# Mutating a nanobody against a laminin IV type A domain

The target is the laminin IV type A domain of mouse basement membrane-specific heparan sulfate proteoglycan core protein.

Target sequence: AQVLGASEQPSQFSLSNAAGTHTTSEGVSSPAPGELSFSSFHNLLSEPYFWSLPASFRGDKVTSYGGELRFTVMQRPRPSSAPLHRQPLVVLQGNNIVLEHHASRDPSPGQPSNFIVPFQEQAWQRPDGQPATREHLLMALAGIDALLIQASYTQQPAESRLSGISMDVAVPENTGQDSAREVEQ

Starting nanobody, numbered sequentially along the chain: EVQLVESGGGVVQPGGSLRLSCAASGFTVSKKAMSWVRQAPGKGPEWVSSISRGKDITLYADSVKGRFTISRDNSKNTLYLQMNSLRPEDTALYYCARDAKIGTPKPPFYSSQGTLVTVSS

The two are predicted to dock like this:
């Protein structure tokens, strides 16, 4: 397998609501090499926001199937900020399919948390809560429009940081199962 | 300006076959995810099949797997649905659609007419 890493240039990243109706790169900074930061949540709409990964993560990534997305997040809420209702940690959008990966717990405030998200259907669900199938995941990966990583974790976030972003690509098909392009359940 | 025009419907006996066509204009069919959706009399729309942009990754509703095949011909800017082993429950008005979201309720772009398939003995 090969690994796709992210550029450290802040201008290649943006913050987006889940619907994609509000997106901004204004306020994204790099306080240290390999690390992105955003603190201007007061300028955003009152809803959950996500890091939108650069264009290099979009398009045909069907060969990421069987691999992983890896990243580190840190978040700080404003004092007394209430948690958001459960949000997906990662949203994958492609070919008009939306899939969600939900973590078992949120990152502890102020503590960097490492995540590994498999590109296997067992790690993903549809927005209505139904499990993803292999076909759903392959279809989404074949034409990624957006890959989003949760940035806000409370109703009044103060800071979100993202680092260590990498994604497996060109993963060999190594299951002994049918072709990944057309899979029966 | 964007237009989708379906054809190829008709009346067929159970076990028969039909091939539906969807001629697209105003956009390039290979650059969008494309779908077939059907609506039986008195029922809501039912997603049937989708094909990815660029590559030909395909997805089918369980009710049609193994019987229907979605494809496209990029030189003719046309989407197809090959329907084999037709059953009476496949009777419906069939539409091709661009931007149909799978798993979420969002209005896709449909043609205005569709093509009627009737499967009856």
């Amino acid at each position: 397998a090969q690994v796709l890493g992210a550029s450290e240039q802040p201008s290649q990243f943006s913050l987006s609501n889940a619907a994609g109706t509000h997106t901004t790169s204004e306020g994204v900074s790099s306080p240290a090499p390999g690390e992105l930061s955003f603190s201007s949540f007061h300028n955003l709409l009152s809803e959950p926001y996500f890091w939108s990964l650069p264009a290099s993560f979009r398009g045909d990534k069907v060969t990421s199937y069987g691999g992983e997305l890896r990243f580190t997040v840190m978040q700080r809420p404003r004092p007394s900020s209430a948690p958001l209702h459960r949000q997906p940690l990662v949203v994958l959008q492609g070919n008009n399919i939306v899939l969600e990966h939900h973590a078992s717990r949120d990152p502890s405030p102020g503590q960097p948390s490492n995540f590994i998200v498999p590109f296997q259907e067992q790690a993903w669900q549809r927005p209505d809560g139904q499990p993803a199938t292999r076909e759903h995941l392959l279809m989404a990966l074949a034409g990624i429009d957006a890959l989003l990583i949760q940035a806000s974790y409370t109703q009044q976030p103060a800071e979100s940081r993202l680092s260590g972003i990498s994604m497996d690509v060109a993963v060999p098909e190594n299951t002994g199962q049918d072709s990944a392009r057309e899979v029966e359940q | 300006e964007v237009q989708l025009v379906e054809s190829g419907g008709g009346v067929v006996q159970p076990g028969g076959s039909l091939r539906l066509s969807c001629a697209a204009s105003g956009f390039t069919v290979s650059k969008k995810a494309m779908s077939w959706v059907r609506q039986a009399p008195g029922k809501g729309p039912e997603w049937v099949s989708s094909i990815s942009r660029g590559k030909d990754i395909t997805l089918y509703a369980d009710s049609v797997k193994g019987r229907f095949t979605i494809s496209r011909d990029n030189s003719k800017n046309t989407l197809y649905l090959q329907m084999n082993s037709l059953r009476p429950e496949d009777t419906a008005l069939y539409y091709c659609a661009r931007d149909a979201k799978i798993g979420t309720p969002k209005p896709p772009f449909y043609s205005s007419q569709g093509t009627l398939v009737t499967v009856s003995s």

All structures and binding effects here, however plausible, are computed rather than measured.

## R53Y

The binder's Arg53 forms a salt bridge with target Asp145 and hydrogen-bonds to the backbones of Gly143 and Ile144, while its own backbone bonds to target Asn95. Is the binder improved by tyrosine here?

Prediction: It appears not; binding is about the same, and the starting design remains the incumbent. In a shifted pose, Tyr53 hydrogen-bonds to target Gly143 and Asp145, which may make up for the missing charge.

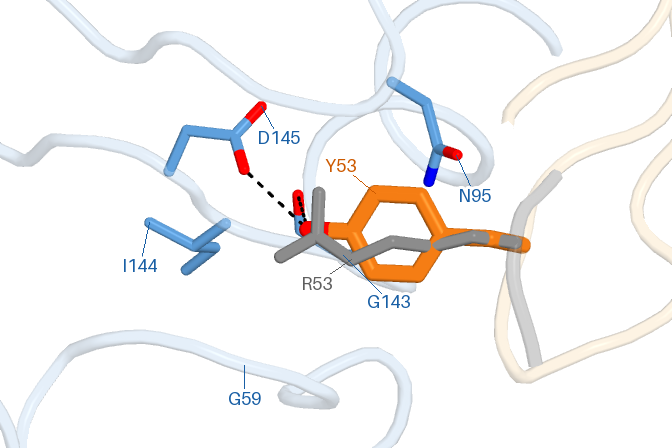
R53Y, with the old side chain gray, the new one orange, and target residues including Gly143 and Asp145 blue. Dashes in these pictures mark polar contacts in a single prediction; the text goes by what most predictions agree on, which may be fewer bonds.

## R53K

Lysine keeps the positive charge that Arg53 offers target Asp145. Does it confer improved recognition of the target?

Prediction: No, recognition worsens. The salt bridge survives, but the hydrogen bonds to the target backbone at Gly143 and Ile144 disappear. Since tyrosine keeps one of them, these bonds seem to supply something that charge alone cannot.

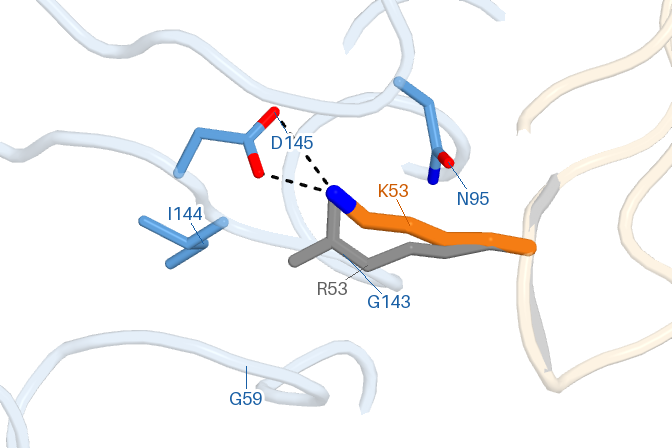
R53K beside target Gly143, Ile144 and Asp145.

## R53V

Short, nonpolar valine replaces the same arginine that spans target Gly143 to Asp145. Does this make a weaker binder?

Prediction: Yes, far weaker. No reliable binding pose emerges, plausibly because valine has neither the reach nor the polar tip to engage that patch.

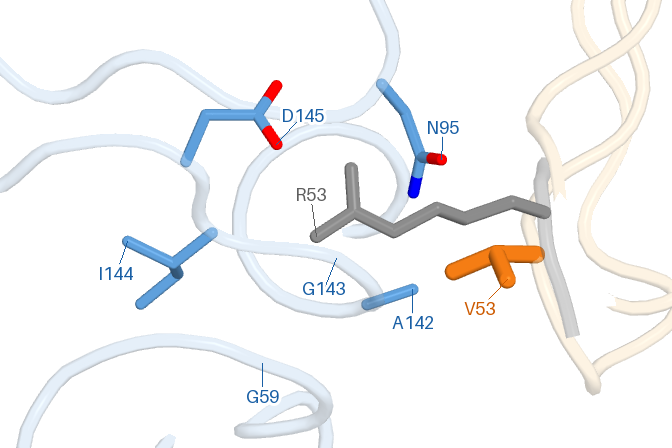
R53V near target Asn95, Gly143 and Asp145.

## K101T

The binder's Lys101 has no consistent partner on the target. Is the design improved by threonine here?

Prediction: It appears not; binding worsens. Thr101 only grazes target Asn96 and Val98. The pose shifts, adding contacts at target Asn95 and Asn96 but loosening the packing against Asp60 and Glu135, so the cost may be indirect.

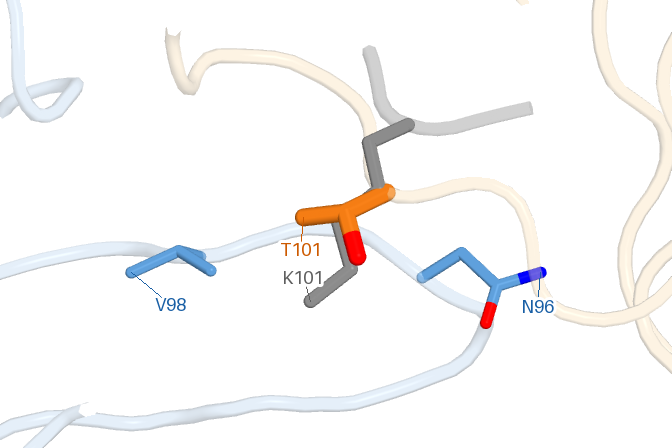
K101T beside target Asn96 and Val98.

## A33S, R53T, K55Y and T58D

Along with Arg53, this variant replaces Ala33, which rests on target Asn95; Lys55, which pairs with target Asp60 and touches Val62; and Thr58, which brushes target Met139. Does the set improve recognition?

Prediction: No, recognition worsens sharply. The binder cannot be placed with confidence. Removing the partners of both target aspartates is a likely contributor, though no single mutation can be blamed.

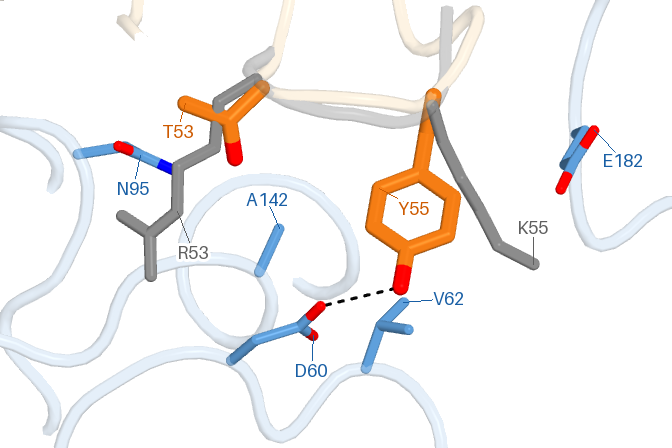
K55Y and R53T near target Asp60, Val62 and Asn95, with the old binder laid onto the new pose.

## A33H, I51T, I57Y and D99S

Ala33 meets target Asn95, and the binder's Ile57 lies against target Leu138, Met139 and Ala142. Binder Ile51 and Asp99 skim target Met139 and Asn96, respectively. Does replacing all four weaken binding?

Prediction: Yes, greatly. With no trustworthy pose, there are no contacts to show which mutation is responsible.

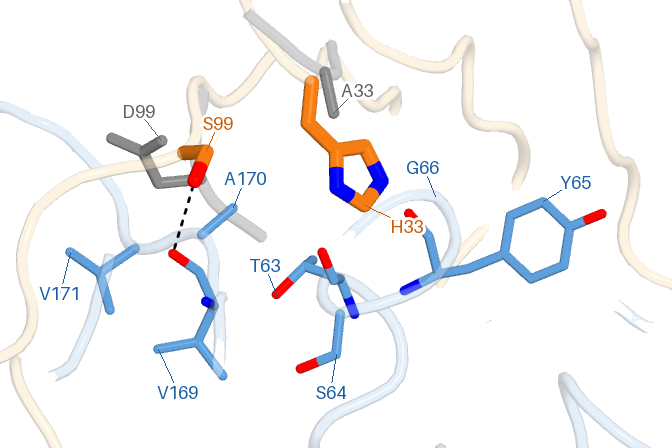
A33H and D99S near target Tyr65 and Val169, with the old binder overlaid on the new pose.

## A33T

Threonine adds a hydroxyl and a methyl group where Ala33 touches target Asn95. Is the binder improved?

Prediction: It appears not; little changes. Thr33 hydrogen-bonds to Asn95, and the shifted binder gains backbone bonds to target Asn96. Polar groups give up bonds with water to pair with each other, which may cancel the benefit.

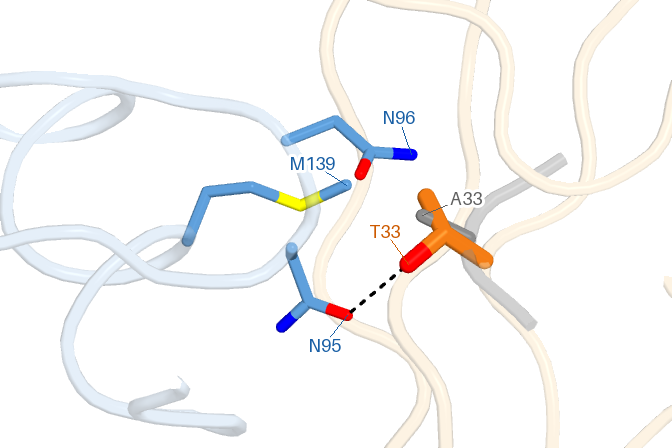
A33T among target Asn95, Asn96 and Met139.

## A33L, K55A, K101P and T104L

Ala33 sits on target Asn95, and the binder's Lys55 engages target Asp60 and Val62. Its Lys101 and Thr104 make no lasting contact. Do four nonpolar replacements improve recognition?

Prediction: No, recognition worsens. Leu33 reaches target Asn96 as well as Asn95, but Ala55 cannot form the salt bridge, and Arg53 loses its bond to target Ile144. Those losses may outweigh the added packing.

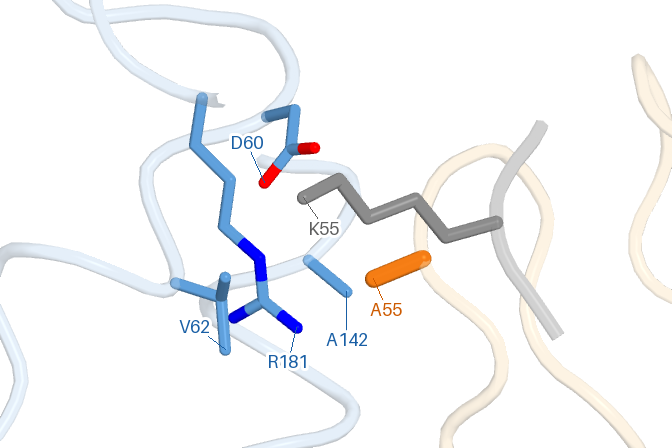
K55A near target Asp60, Val62, Ala142 and Arg181.

## G103D

The binder's Gly103 has no side chain and no steady contact with the target. Does aspartate here make a weaker binder?

Prediction: No, a stronger one. Asp103 forms a salt bridge with target Arg126, probably helping because it adds a charge pair without sacrificing existing contacts. G103D is carried forward in the new incumbent.

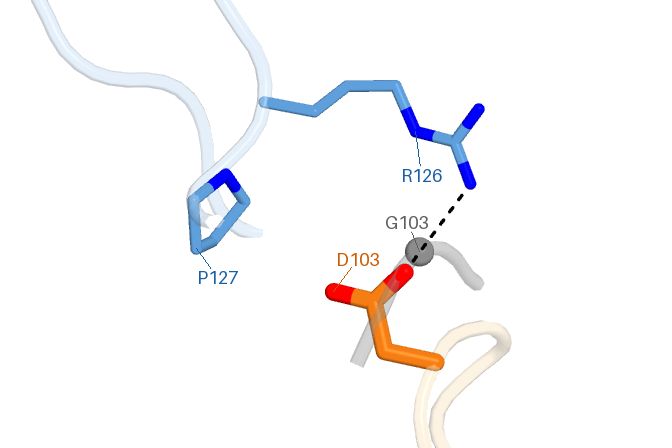
G103D beside target Arg126 and Pro127.

## I57Y

In this incumbent, Ile57 rests against Leu138 and Met139 on a target helix. Is the binder improved by tyrosine here?

Prediction: It appears so. Tyr57 keeps both contacts and extends to target Val62 and Ala142, although Lys55 gives up its own contact with Val62. The broad ring likely covers this hydrophobic patch more fully. I57Y joins G103D in the incumbent.

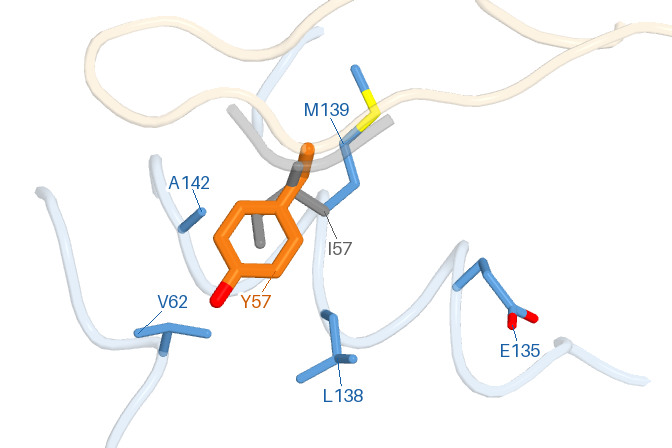
I57Y against target Val62, Leu138, Met139 and Ala142.

## Y57I, K101R, T104N and K106R

Tyr57, on that hydrophobic patch, reverts to isoleucine. Of the other binder residues changed, Lys101 brushes target Asn96 and Val98, while Thr104 and Lys106 have no regular partners. Does this variant improve recognition?

Prediction: No, recognition probably worsens. Arg101 settles against Asn96 and Val98, but Ile57 covers less of the patch, and Asp103 loses its bridge to target Arg126. Undoing both earlier gains could explain a decline.

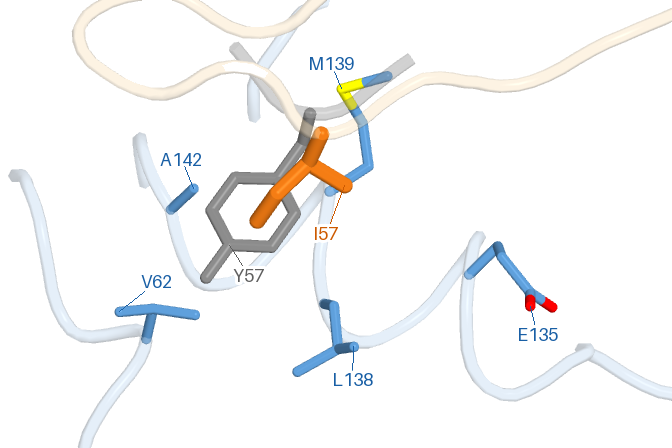
Y57I beside target Val62, Leu138 and Met139.

## K32Y, S52A, K55R and A100L

The binder's Ser52 touches target Asn95 and Met139, its Lys55 pairs with target Asp60, and its Ala100 grazes target Asn96. Its Lys32 has no stable contact. Does changing all four weaken binding?

Prediction: No, binding strengthens, and all four mutations enter the incumbent. Arg55 keeps the salt bridge and also reaches target Val62, Leu100 bonds through its backbone to Asn96, and Lys101 now lies against target Val98. Ala52 retains only Met139, and Tyr32 finds no steady partner. The added contacts plausibly help, but the credit belongs to the group.

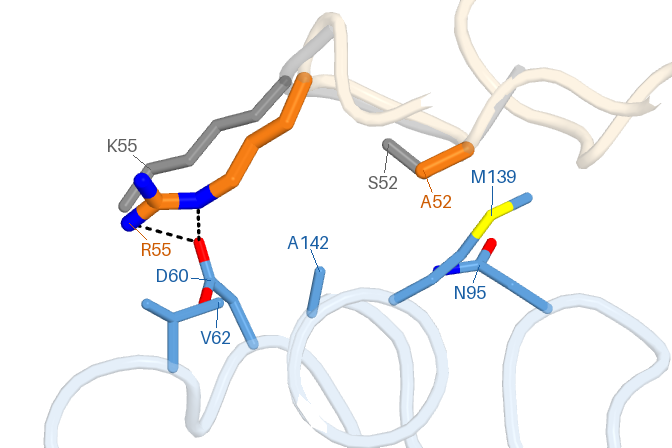
K55R and S52A with target Asp60, Val62, Asn95 and Met139.

## A52S, R55K, Y57I and L100A

Four binder residues revert: Ala52 on target Met139, Arg55 on target Asp60 and Val62, Tyr57 on the hydrophobic patch, and Leu100 at target Asn96. Is the binder improved?

Prediction: It appears not; binding is far worse. Ser52 and Lys55 keep those contacts, but Ile57 misses Val62, and binder positions 100 and 102 lose their backbone bonds to Asn96. New contacts with target His136 and Met139 apparently cannot compensate.

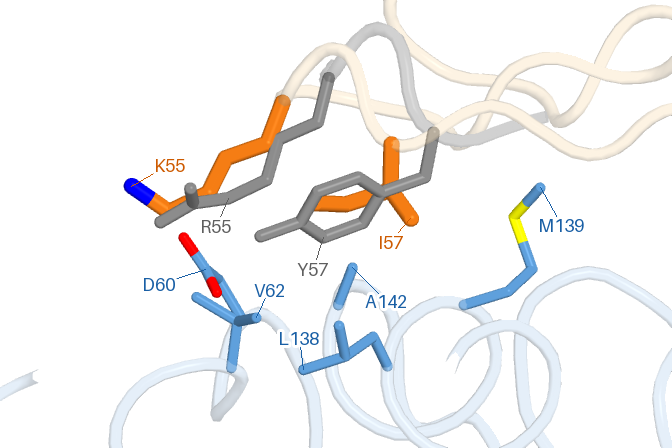
Y57I and R55K near target Asp60, Val62 and Met139.

## L59Q

The binder's Leu59 nestles among target Ile97, Glu135, His136 and Met139. Does polar glutamine confer improved recognition?

Prediction: No, recognition is much worse. Gln59 hydrogen-bonds to His136 and the Glu135 backbone, yet contacts with target Val62 and Val98 are lost elsewhere, as is Ile102's bond to target Asn96. This site seems to value a nonpolar fit above extra hydrogen bonds.

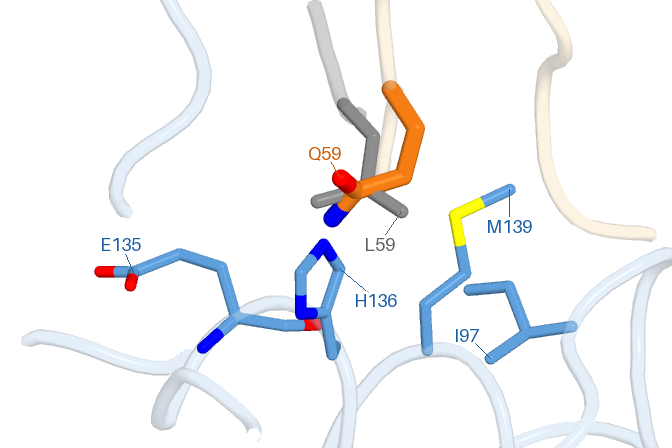
L59Q among target Ile97, Glu135, His136 and Met139.

## R53T

Arg53 still ties the incumbent to target Asn95, Gly143, Ile144 and Asp145. Does threonine here make a weaker binder?

Prediction: Yes, much weaker. Thr53 hydrogen-bonds to Asn95 but loses the other partners. Like valine, it is probably too short to reach them.

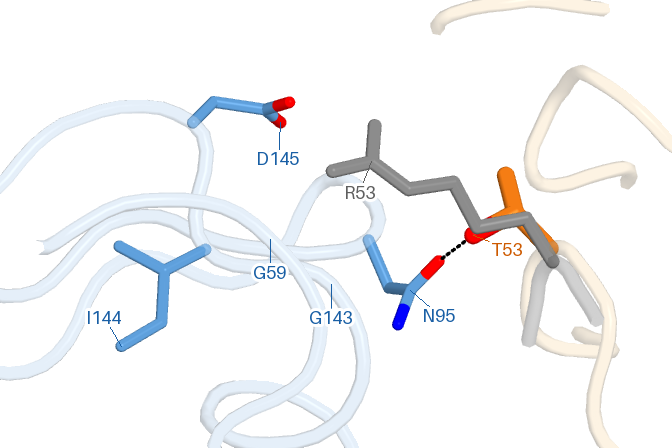
R53T with target Asn95, Gly143, Ile144 and Asp145.

## A33Q, L59R, D99H and L100S

Ala33 touches target Asn95, and Leu59 sits between target Ile97 and the helix carrying Met139. The binder's Asp99 skims target Asn96, to which Leu100 bonds. Is the design improved by four polar replacements?

Prediction: It appears not; binding worsens severely, and no dependable pose remains. A charge at the leucine's site would fit the trouble seen with glutamine, but this variant does not isolate it.

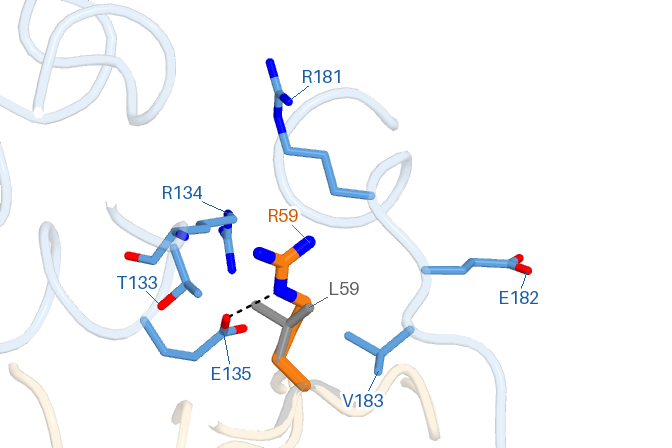
L59R near target Arg134, Glu135 and Glu182, with the old binder superimposed on the new pose.

## K31S, Y57I, L100A and K101F

Tyr57 covers the hydrophobic patch, Leu100 bonds to target Asn96, and Lys101 leans on target Val98. The binder's Lys31 has no persistent contact. Does replacing them improve recognition?

Prediction: No; recognition is essentially unaffected, and the incumbent stays. Ile57 touches only target Val62 and Met139, and Ala100 loses the backbone bond. However, Phe101 lies against Asn96 and Val98, and binder Arg98 gains a backbone bond to Asn96, perhaps offsetting the losses.

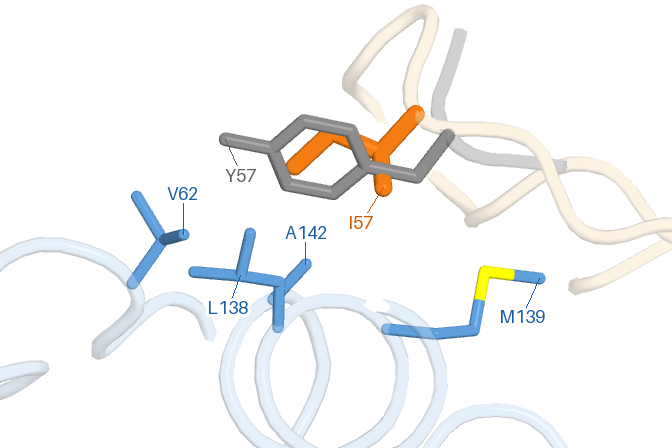
Y57I with target Val62, Leu138, Met139 and Ala142.

## L59T

Smaller, more polar threonine replaces Leu59 amid target Ile97, Glu135, His136 and Met139. Does it weaken binding?

Prediction: Yes, by a wide margin. Thr59 reaches only Met139, and hydrogen bonds to the target backbone at Asn96 and Ile144 are lost elsewhere. Leucine's nonpolar bulk may help seat the rest of the interface.

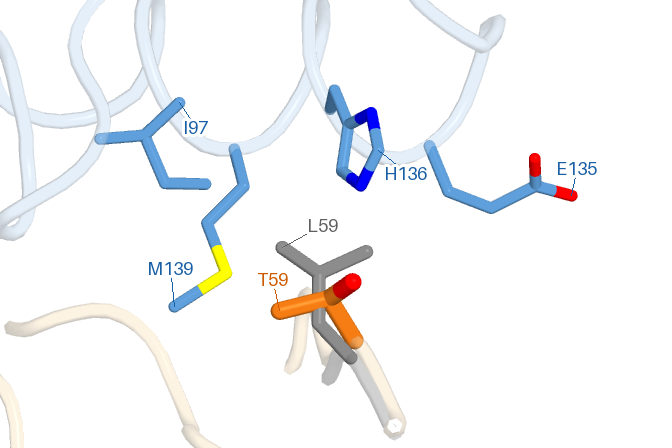
L59T beside target Ile97, Glu135, His136 and Met139.

## What this target wants from a binder

The best design carries K32Y, S52A, K55R, I57Y, A100L and G103D. It is predicted to bind far better than the starting nanobody, with a confidently modelled interface.

Final sequence: EVQLVESGGGVVQPGGSLRLSCAASGFTVSKYAMSWVRQAPGKGPEWVSSIARGRDYTLYADSVKGRFTISRDNSKNTLYLQMNSLRPEDTALYYCARDLKIDTPKPPFYSSQGTLVTVSS

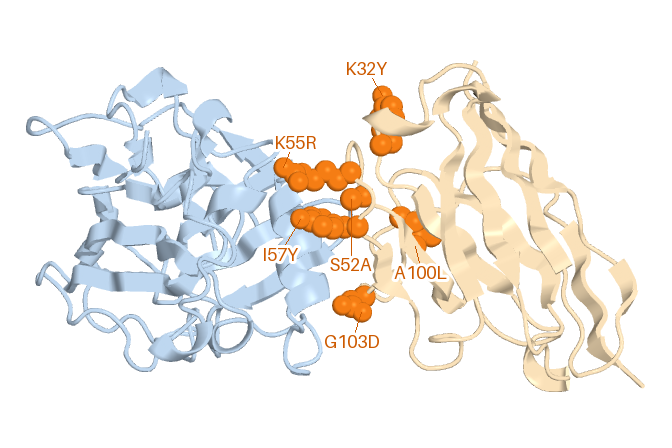
The final complex, with the target pale blue, the binder pale orange, and side chains that differ from the start as orange spheres.

The predictions favor a hydrophobic center around target Met139, with leucine at binder position 59 and tyrosine at 57, although isoleucine at 57 is tolerated in one combination. Around that center, they favor complementary charges: binder Arg53 with target Asp145, Arg55 or lysine with target Asp60, and Asp103 with target Arg126. Position 53 seems to need a long side chain that also hydrogen-bonds to the target backbone, a role tyrosine fills about equally well in the starting design. Binder residues 100 to 102 are best kept close to target Asn96, Ile97 and Val98, supplying backbone hydrogen bonds and side-chain packing.

The predictions argue against short side chains or lysine at 53, polar ones at 59 and, less certainly, removing the positive charge at 55. They also caution against chasing hydrogen bonds for their own sake, especially at the expense of nonpolar packing.